# Reading an antibody interface with ribosomal protein uS11

The target is small ribosomal subunit protein uS11: MKLYKKRGIIYIHSTFNNTISTLTDVFGNTIVWYSAGILGYKGPKKSTSLASQLISEKITISILKNNIKVVDIYIKGLGLGKETTLRIINNSGIFIRSITDITPIPHNGCRKKKKRRV

The starting binder is an antibody Fv: VH: QVQLVQSGAEVKKPGASVKVSCKASGYTITNHLMNWMRQAPGQGLEWMGWIKGLDGKTTYADKFQGRVTFTLDTSISTAYMELSRLRSDDTAVYYCAREMPRNGADAFAYWGQGTLVTVSS VL: DVVMTQSPLSLPVTLGQPASISCRSSQSLLDDDGRNYLHWYLQKPGQSPQLLIYLASKRASGVPDRFSGSGSGTDFTLKISRVEAEDVGVYYCMQGVDEPYTFGQGTKLEIK

This is the structural model for those sequences.
Amino acid sequence: MKLYKKRGIIYIHSTFNNTISTLTDVFGNTIVWYSAGILGYKGPKKSTSLASQLISEKITISILKNNIKVVDIYIKGLGLGKETTLRIINNSGIFIRSITDITPIPHNGCRKKKKRRV
Amino acid sequence: QVQLVQSGAEVKKPGASVKVSCKASGYTITNHLMNWMRQAPGQGLEWMGWIKGLDGKTTYADKFQGRVTFTLDTSISTAYMELSRLRSDDTAVYYCAREMPRNGADAFAYWGQGTLVTVSS
Amino acid sequence: DVVMTQSPLSLPVTLGQPASISCRSSQSLLDDDGRNYLHWYLQKPGQSPQLLIYLASKRASGVPDRFSGSGSGTDFTLKISRVEAEDVGVYYCMQGVDEPYTFGQGTKLEIK
């Protein structure tokens, strides 16, 4: 019958020192976010796949708590733990509709007027 | 950028099967759904279902359930649609299509060029 | 299944004049997220369909601003402010709210 369900967006942003996952509604309004630092992770090794696993579990609980059934996932940066994140979310009964890499800025940032000194 | 290139036209007899390929480039095929539509000559468009690139899960429109199979070969970025027990009213142009990249909409932004399948005795 | 009904089915138009195509659905396409899952496609002669408008009113990339979409719920309209020769083809509306996804019958736009 009707298959559509409540939708959400997950942004996964990995930096050298941290991974942040953010759940939003379809308009981009933040519902919740988690980072490795806030979850008590320390040191470079602990911010790898183990950090991604914990963050993904917390995000998954929040998705289910908000009765969200379908997600689009946007990945920015290094993408550490991407496979683990996708596996955890998919195995929880949440339908992953799409995955998009939104790595760095295509416009503005590289148009800065520099070296006008000839 | 995103490009879907389908296999060539086919002529089949009633009762045979056909397998149409759709080669994807410009994106990672496992990150999106691949949808299939068909269009009989002089007729409108009809959605047949999708295959989920991530795990191979499929959904078929009830009309095609039991006769259609979607598969993926991710090593060559290619989706396949196989339709069995062909009838003359299966004569159509078959399309693969992918959803647009943002806003969570199920609009089909990218289409293959179409594959004519003719079923005649 | 959601039935999509287009009107008119044939639309002869003089170059430079406006055109309007209606699409009606048997169920509301307005989702709980406040968005109307109604999309418009143009199939030019001998070509695959191309997305024109998504979510009732948003123009797809590269679509000229002479194309606009409006409506909500069950009644939707595609407008072309000034028809050009390249606009010839068959226009389809599609609902994306409930599977199976369904299309209108098509509206064939021709230059008179």

Numbering runs sequentially along each chain, without a standard antibody scheme. Every structure and binding change here is computed, and none is measured.

The site takes in the target's N-terminal stretch from M1 to R7, loop residues V26 and F27, helix residue N90, strand residues D72 and Y74, and a segment running from loop into strand between F95 and T100. It mixes positive charges with hydrophobic side chains. In the starting model, the heavy chain lies mainly against target N90 and F95 to I99, while the light chain meets the target's N-terminal stretch, V26 and F27.

Each mutant is built on and compared with the baseline, the best design so far.

## Heavy-chain L33A + light-chain E99L

What happens when a leucine shrinks and a glutamate turns hydrophobic?

Prediction: The pair is predicted to diminish binding sharply. In the baseline, heavy-chain L33 rests against target F95, and light-chain E99 only grazes target M1. The mutant cannot be placed reliably, so its contacts are unknown. Alanine may leave F95 poorly covered, but either swap could be responsible, and neither is kept.

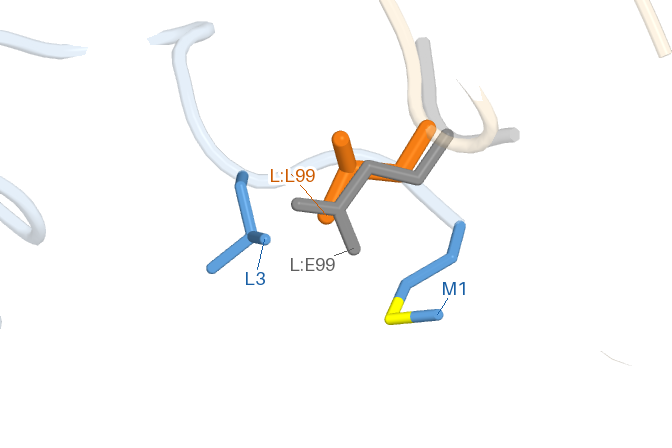
Light-chain E99L is shown with the old side chain in gray, the new one in orange and target M1 and L3 in blue. Only one of the repeated predictions is pictured each time, with dashes for its possible hydrogen bonds; a bond that most other predictions lack is treated as absent in the text.

## Heavy-chain L33F + light-chain D98A

What if that leucine becomes aromatic while an aspartate becomes alanine?

Prediction: A large loss of binding is expected, and the baseline stands. Heavy-chain L33 ordinarily meets target F95, while light-chain D98 touches target K2 and hydrogen-bonds to its backbone. No dependable pose emerges for the mutant. Crowding at F95 and loss of the hydrogen bond are both plausible causes.

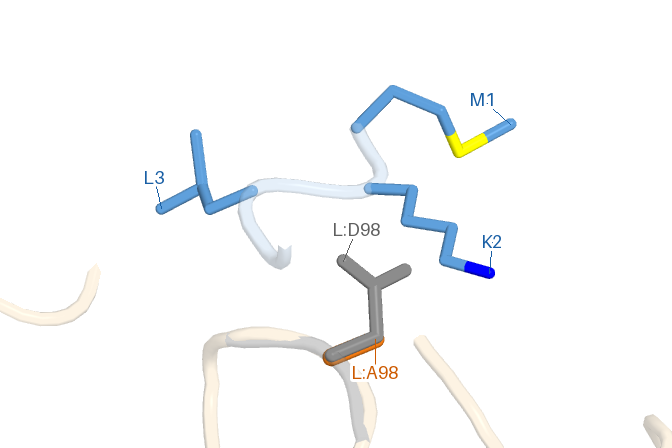
Light-chain D98A is overlaid on the baseline pose beside target M1, K2 and L3.

## Heavy-chain L54V

How much does one carbon matter?

Prediction: This swap is predicted to diminish binding greatly, so leucine stays. Heavy-chain L54, in CDR-H2, lies against target N90 and I96. Valine is also hydrophobic, but it is shorter and branches closer to the backbone. It may fail to reach that surface, although the mutant's placement is too uncertain to tell.

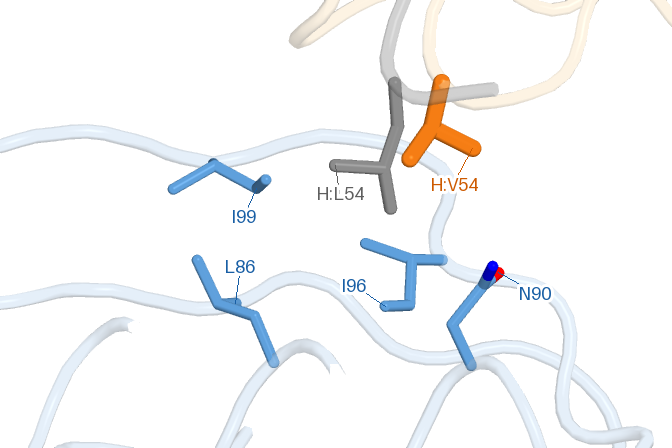
Heavy-chain L54V appears with target L86, N90, I96 and I99.

## Heavy-chain N31D

What follows when an amide becomes an acid of similar shape?

Prediction: Computed binding falls steeply, and the swap is dropped. Heavy-chain N31, in CDR-H1, nestles against target I99, and their backbones share a hydrogen bond. Aspartate could in principle keep that bond, yet the model finds no convincing pose. The cost of partly burying a charge is one possible reason.

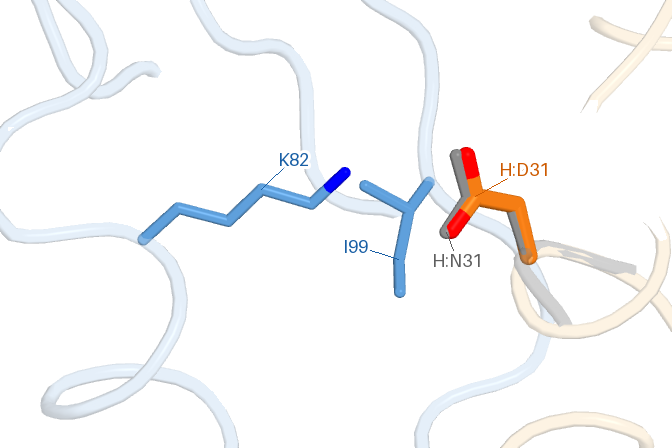
Heavy-chain N31D is drawn with target K82 and I99.

## Heavy-chain E99K

What does reversing a charge in CDR-H3 do?

Prediction: Lysine is predicted to diminish binding severely, leaving the baseline unchanged. Heavy-chain E99 makes only faint contact with target R97 and S98. There is no trustworthy structure for the mutant, but a positive side chain near target R97 could well be repelled.

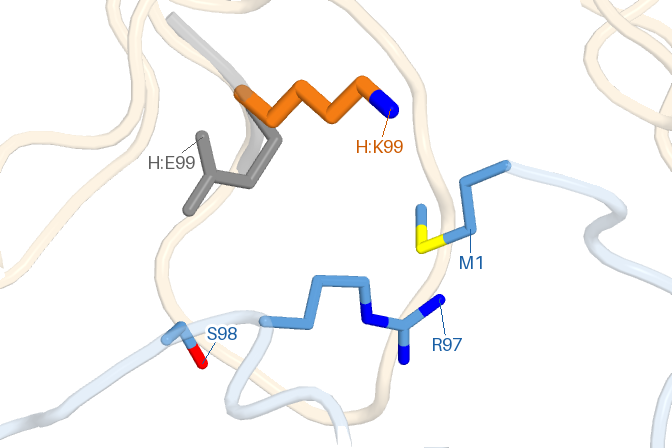
Heavy-chain E99K is shown alongside target M1, R97 and S98.

## Heavy-chain N31W

How does a large aromatic ring fare in place of the CDR-H1 asparagine?

Prediction: Modelled binding is far weaker, and asparagine remains. With the mutant's pose unresolved, the original packing and backbone bond to target I99 cannot be traced. Tryptophan may be too bulky. Taken with aspartate, it suggests that this position suits a compact, neutral side chain.

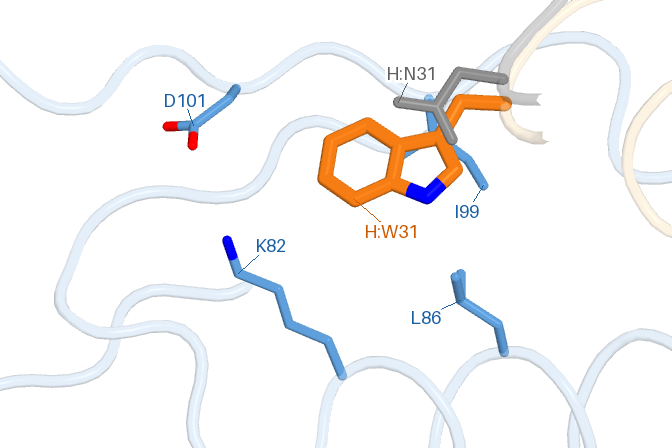
Heavy-chain N31W appears with target K82, L86, I99 and D101.

## Heavy-chain A105G + light-chain R35G

What comes of putting a glycine in each chain?

Prediction: Together the swaps are predicted to diminish binding heavily, and both are discarded. Heavy-chain A105 hydrogen-bonds through its backbone to target R97. Light-chain R35 sits near the like-charged target R7 but also leans on target V26 and F27. The mutant has no reliable pose. Lost packing or looser loops might outweigh any relief from repulsion.

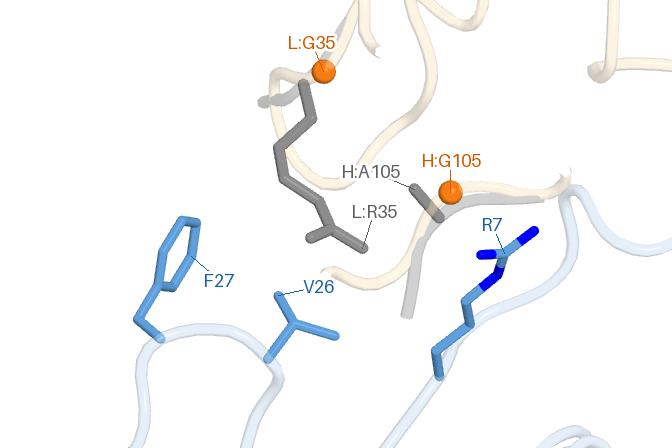
Light-chain R35G + heavy-chain A105G are shown with target R7, V26 and F27.

## Heavy-chain G104Y

What happens when a CDR-H3 glycine gains a ring?

Prediction: Expected binding drops a long way, so the baseline holds. The backbone of heavy-chain G104 hydrogen-bonds to target R7, and the tyrosine mutant cannot be positioned with confidence. Glycine permits tight approaches and unusual backbone angles, either of which this bond may require.

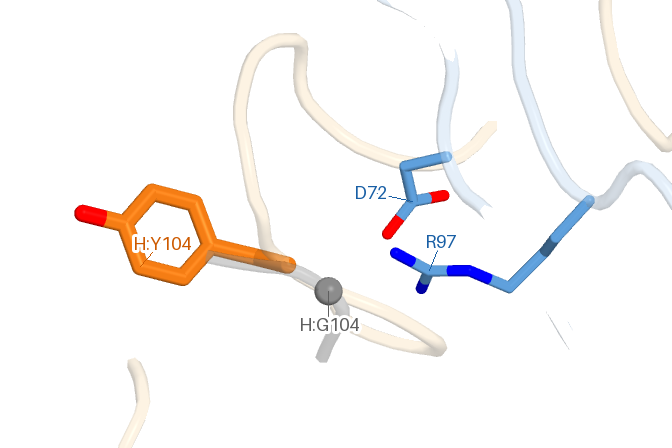
Heavy-chain G104Y is drawn beside target D72 and R97.

## Heavy-chain G104K

And if the same glycine becomes a flexible lysine?

Prediction: This too is predicted to diminish binding greatly, and glycine is retained. Again no clear pose shows what becomes of the bond to target R7. Since neutral and charged replacements both lose, limited room or backbone geometry seems a likelier explanation than charge alone.

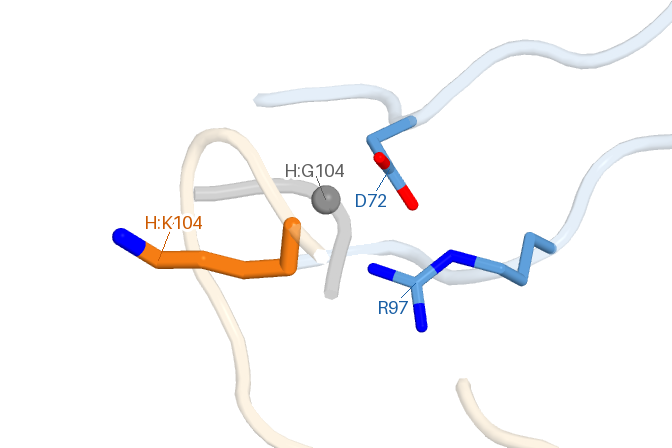
Heavy-chain G104K is drawn beside target D72 and R97.

## Heavy-chain H32G + heavy-chain K52H

What if CDR-H1 gives up a histidine and CDR-H2 acquires one?

Prediction: The model expects much weaker binding, and neither swap carries forward. Heavy-chain H32 skims target R97 through T100, while heavy-chain K52 hydrogen-bonds to target N90 and lies along target F95. Glycine could loosen its loop, and histidine could lack lysine's reach. The mutant's contacts are undetermined, and the two effects cannot be separated.

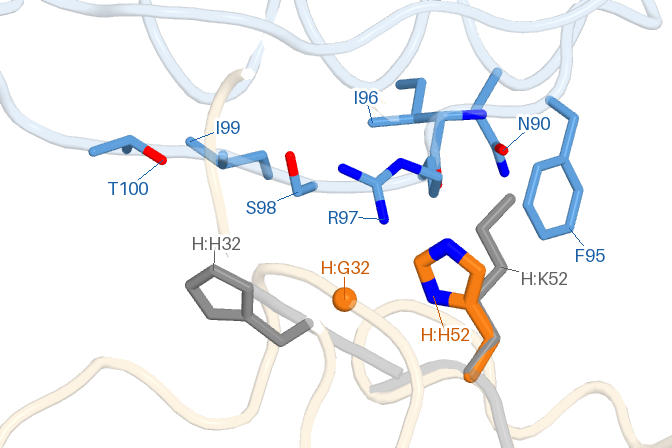
Heavy-chain H32G + K52H are overlaid on the baseline pose with target N90 and F95 through T100.

## Heavy-chain E99F

How does phenylalanine compare with the CDR-H3 glutamate?

Prediction: The swap is predicted to boost binding, and this mutant becomes the baseline. Where glutamate merely brushes target R97 and S98, phenylalanine packs against target L3 and R97. An aromatic ring can suit both a leucine and the long side chain of an arginine. Given the loss with lysine, the position appears to reward uncharged packing.

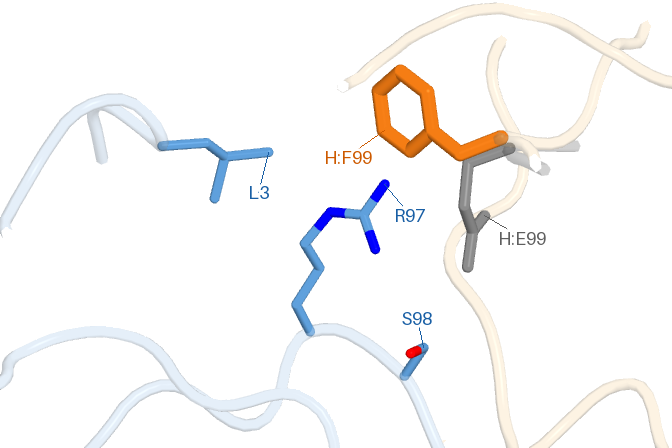
Heavy-chain E99F appears with target L3, R97 and S98.

## Light-chain D98E

What does lengthening an acidic side chain in CDR-L3 do?

Prediction: Binding is predicted to stay about the same, so the baseline keeps aspartate. In the current baseline, light-chain D98 packs against target K2 and forms a salt bridge with it. Glutamate only grazes target K2 and L3, while light-chain Y37 gains a hydrogen bond to target R7. These changes may roughly cancel.

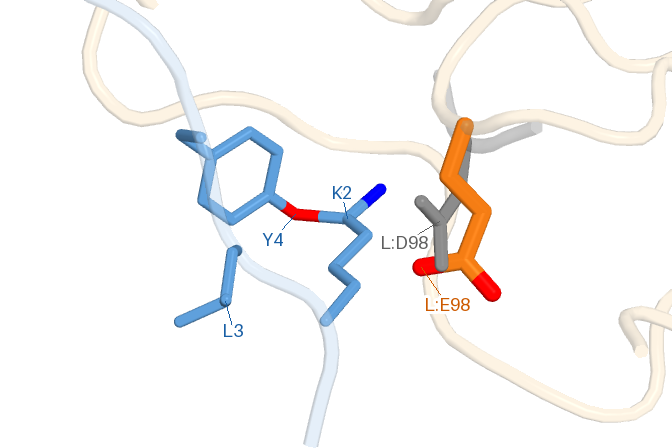
Light-chain D98E is shown with target K2, L3 and Y4.

## Heavy-chain D55L + light-chain R35A

What happens when two charged residues become nonpolar?

Prediction: The combination is predicted to diminish binding sharply and is set aside. Heavy-chain D55 has only a glancing contact with target N90, whereas light-chain R35 covers target V26 and F27 despite the nearby charge of target R7. No credible pose is found. Both mutants that shorten light-chain R35 fare poorly, hinting that its packing matters, but neither changes it alone.

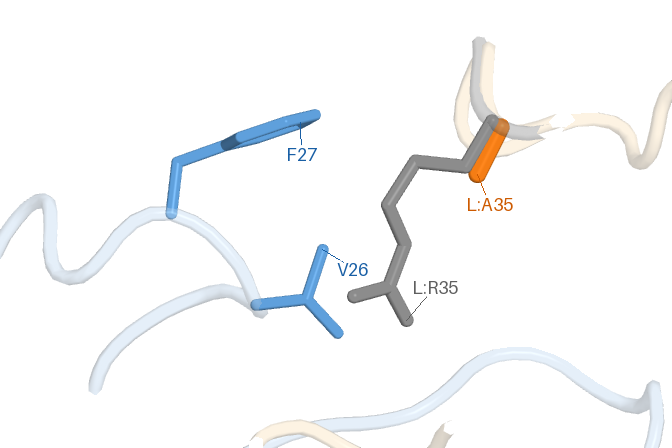
Light-chain R35A is overlaid on the baseline pose beside target V26 and F27.

## Heavy-chain P101A + light-chain D98E

What if the longer acid is paired with alanine in place of a CDR-H3 proline?

Prediction: This pair is predicted to boost binding, and both swaps join heavy-chain E99F in the baseline. Heavy-chain P101 has a backbone hydrogen bond to target Y74, whereas alanine only skims target D72, Y74, R97, S98 and T100. Light-chain D98E trades packing and a salt bridge with target K2 for a faint touch.

The gains lie elsewhere. The backbone of heavy-chain M100 now hydrogen-bonds to target R97, and light-chain Y37 to target R7, although heavy-chain F99 stops packing against R97. Because light-chain D98E alone makes little difference, removing proline probably matters, alone or in combination, perhaps by letting the loop resettle.

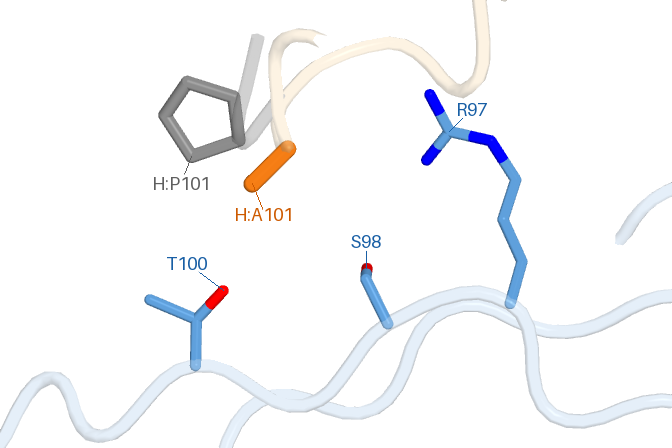
Heavy-chain P101A appears with target R97, S98 and T100.

## Light-chain Y37N

What follows when a CDR-L1 tyrosine becomes a small amide?

Prediction: Asparagine is predicted to boost binding and enters the baseline. Light-chain Y37 packs against target R7 and hydrogen-bonds to it, while asparagine scarcely reaches target Y4. The local contacts therefore do not explain the gain.

The pose shifts, however. Heavy-chain H32 settles against target S98, the heavy-chain A105 backbone bonds to target R97, and light-chain D31 meets target Y4. Light-chain R35 is no longer close to the positive target R7, though heavy-chain K52 loses its bond to target N90. The smaller residue may allow a better overall fit.

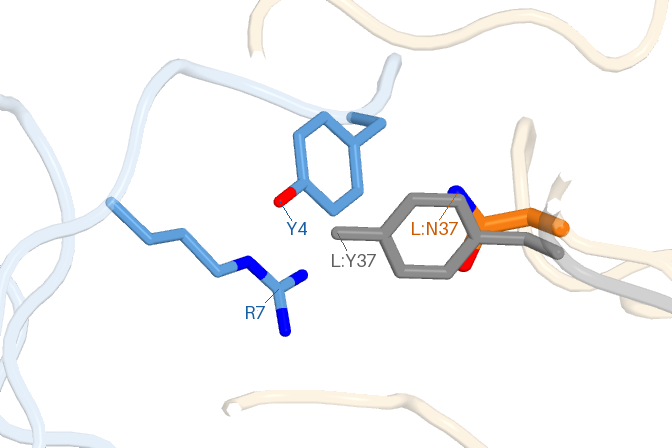
Light-chain Y37N is drawn with target Y4 and R7.

## Heavy-chain N103G + light-chain E99D

What comes of trimming a side chain in each CDR3?

Prediction: Computed binding is essentially unchanged, and neither swap is adopted. Heavy-chain N103G exchanges a slight contact with target V26 for one with target Y74. Light-chain E99 packs against target K2 with a hydrogen bond between their backbones, whereas aspartate makes that bond with target M1 and packs against M1 and L3.

Heavy-chain W50 moves from target F95 to L3, the heavy-chain A101 backbone bonds to target Y74, and light-chain D32 forms a salt bridge with target K2. Light-chain E98 loses its packing against target M1 and L3. The rearrangement seems to be an even trade.

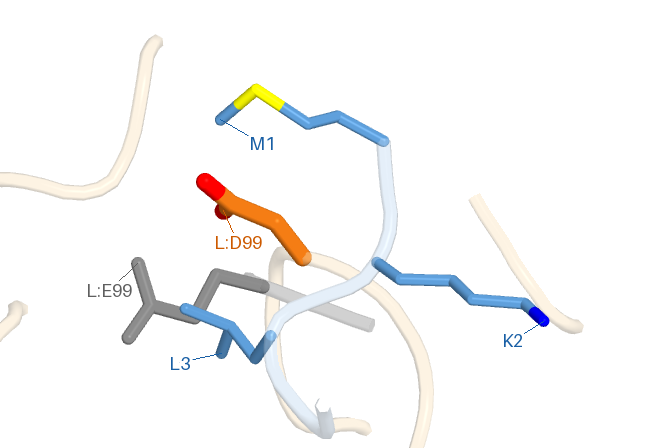
Light-chain E99D is shown beside target M1, K2 and L3.

## Heavy-chain E99F + P101A with light-chain Y37N + D98E

The best design carries these four swaps, which together are predicted to boost binding greatly over the start, with a confidently modelled interface.

Its sequence is: VH: QVQLVQSGAEVKKPGASVKVSCKASGYTITNHLMNWMRQAPGQGLEWMGWIKGLDGKTTYADKFQGRVTFTLDTSISTAYMELSRLRSDDTAVYYCARFMARNGADAFAYWGQGTLVTVSS VL: DVVMTQSPLSLPVTLGQPASISCRSSQSLLDDDGRNNLHWYLQKPGQSPQLLIYLASKRASGVPDRFSGSGSGTDFTLKISRVEAEDVGVYYCMQGVEEPYTFGQGTKLEIK

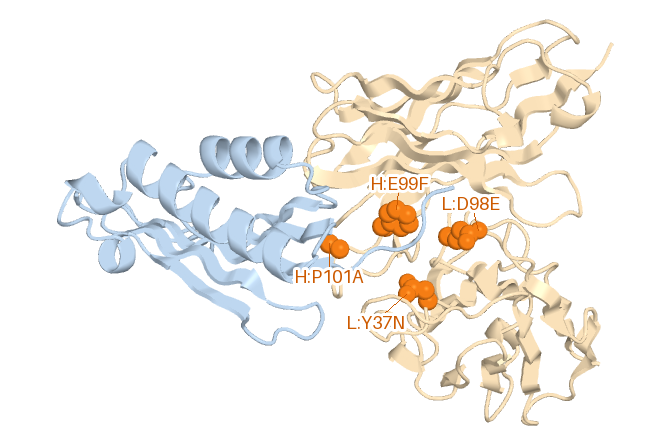
The whole final complex is shown with the target in pale blue, the binder in pale orange and the side chains that differ from the start as orange spheres.

## What does this target want from a binder?

The predictions favor nonpolar cover for target F95 and I96, supplied by heavy-chain L33, W50, L54 and the long side chain of K52. They also favor compact, neutral heavy-chain N31 against target I99, with heavy-chain H32 alongside on target S98.

In CDR-H3, the preferred design has phenylalanine at 99, alanine at 101 and glycine at 104. The backbones of heavy-chain M100, G104 and A105 hydrogen-bond to target R7 or R97, and acidic heavy-chain D106 forms salt bridges with both arginines.

On the light chain, the models favor asparagine over tyrosine at 37. Acidic light-chain D31 to D33 gather around target Y4 and K6, light-chain R35 covers target V26 and F27, and light-chain V97 to E99 follow the target's N-terminus through packing and backbone bonds.

The predictions argue most directly against shortening heavy-chain L54, putting an acid or a bulky ring at heavy-chain 31, placing lysine at heavy-chain 99, or adding a large side chain at heavy-chain 104. Changes to heavy-chain L33 and light-chain R35 also warrant caution, though that evidence comes only from paired swaps.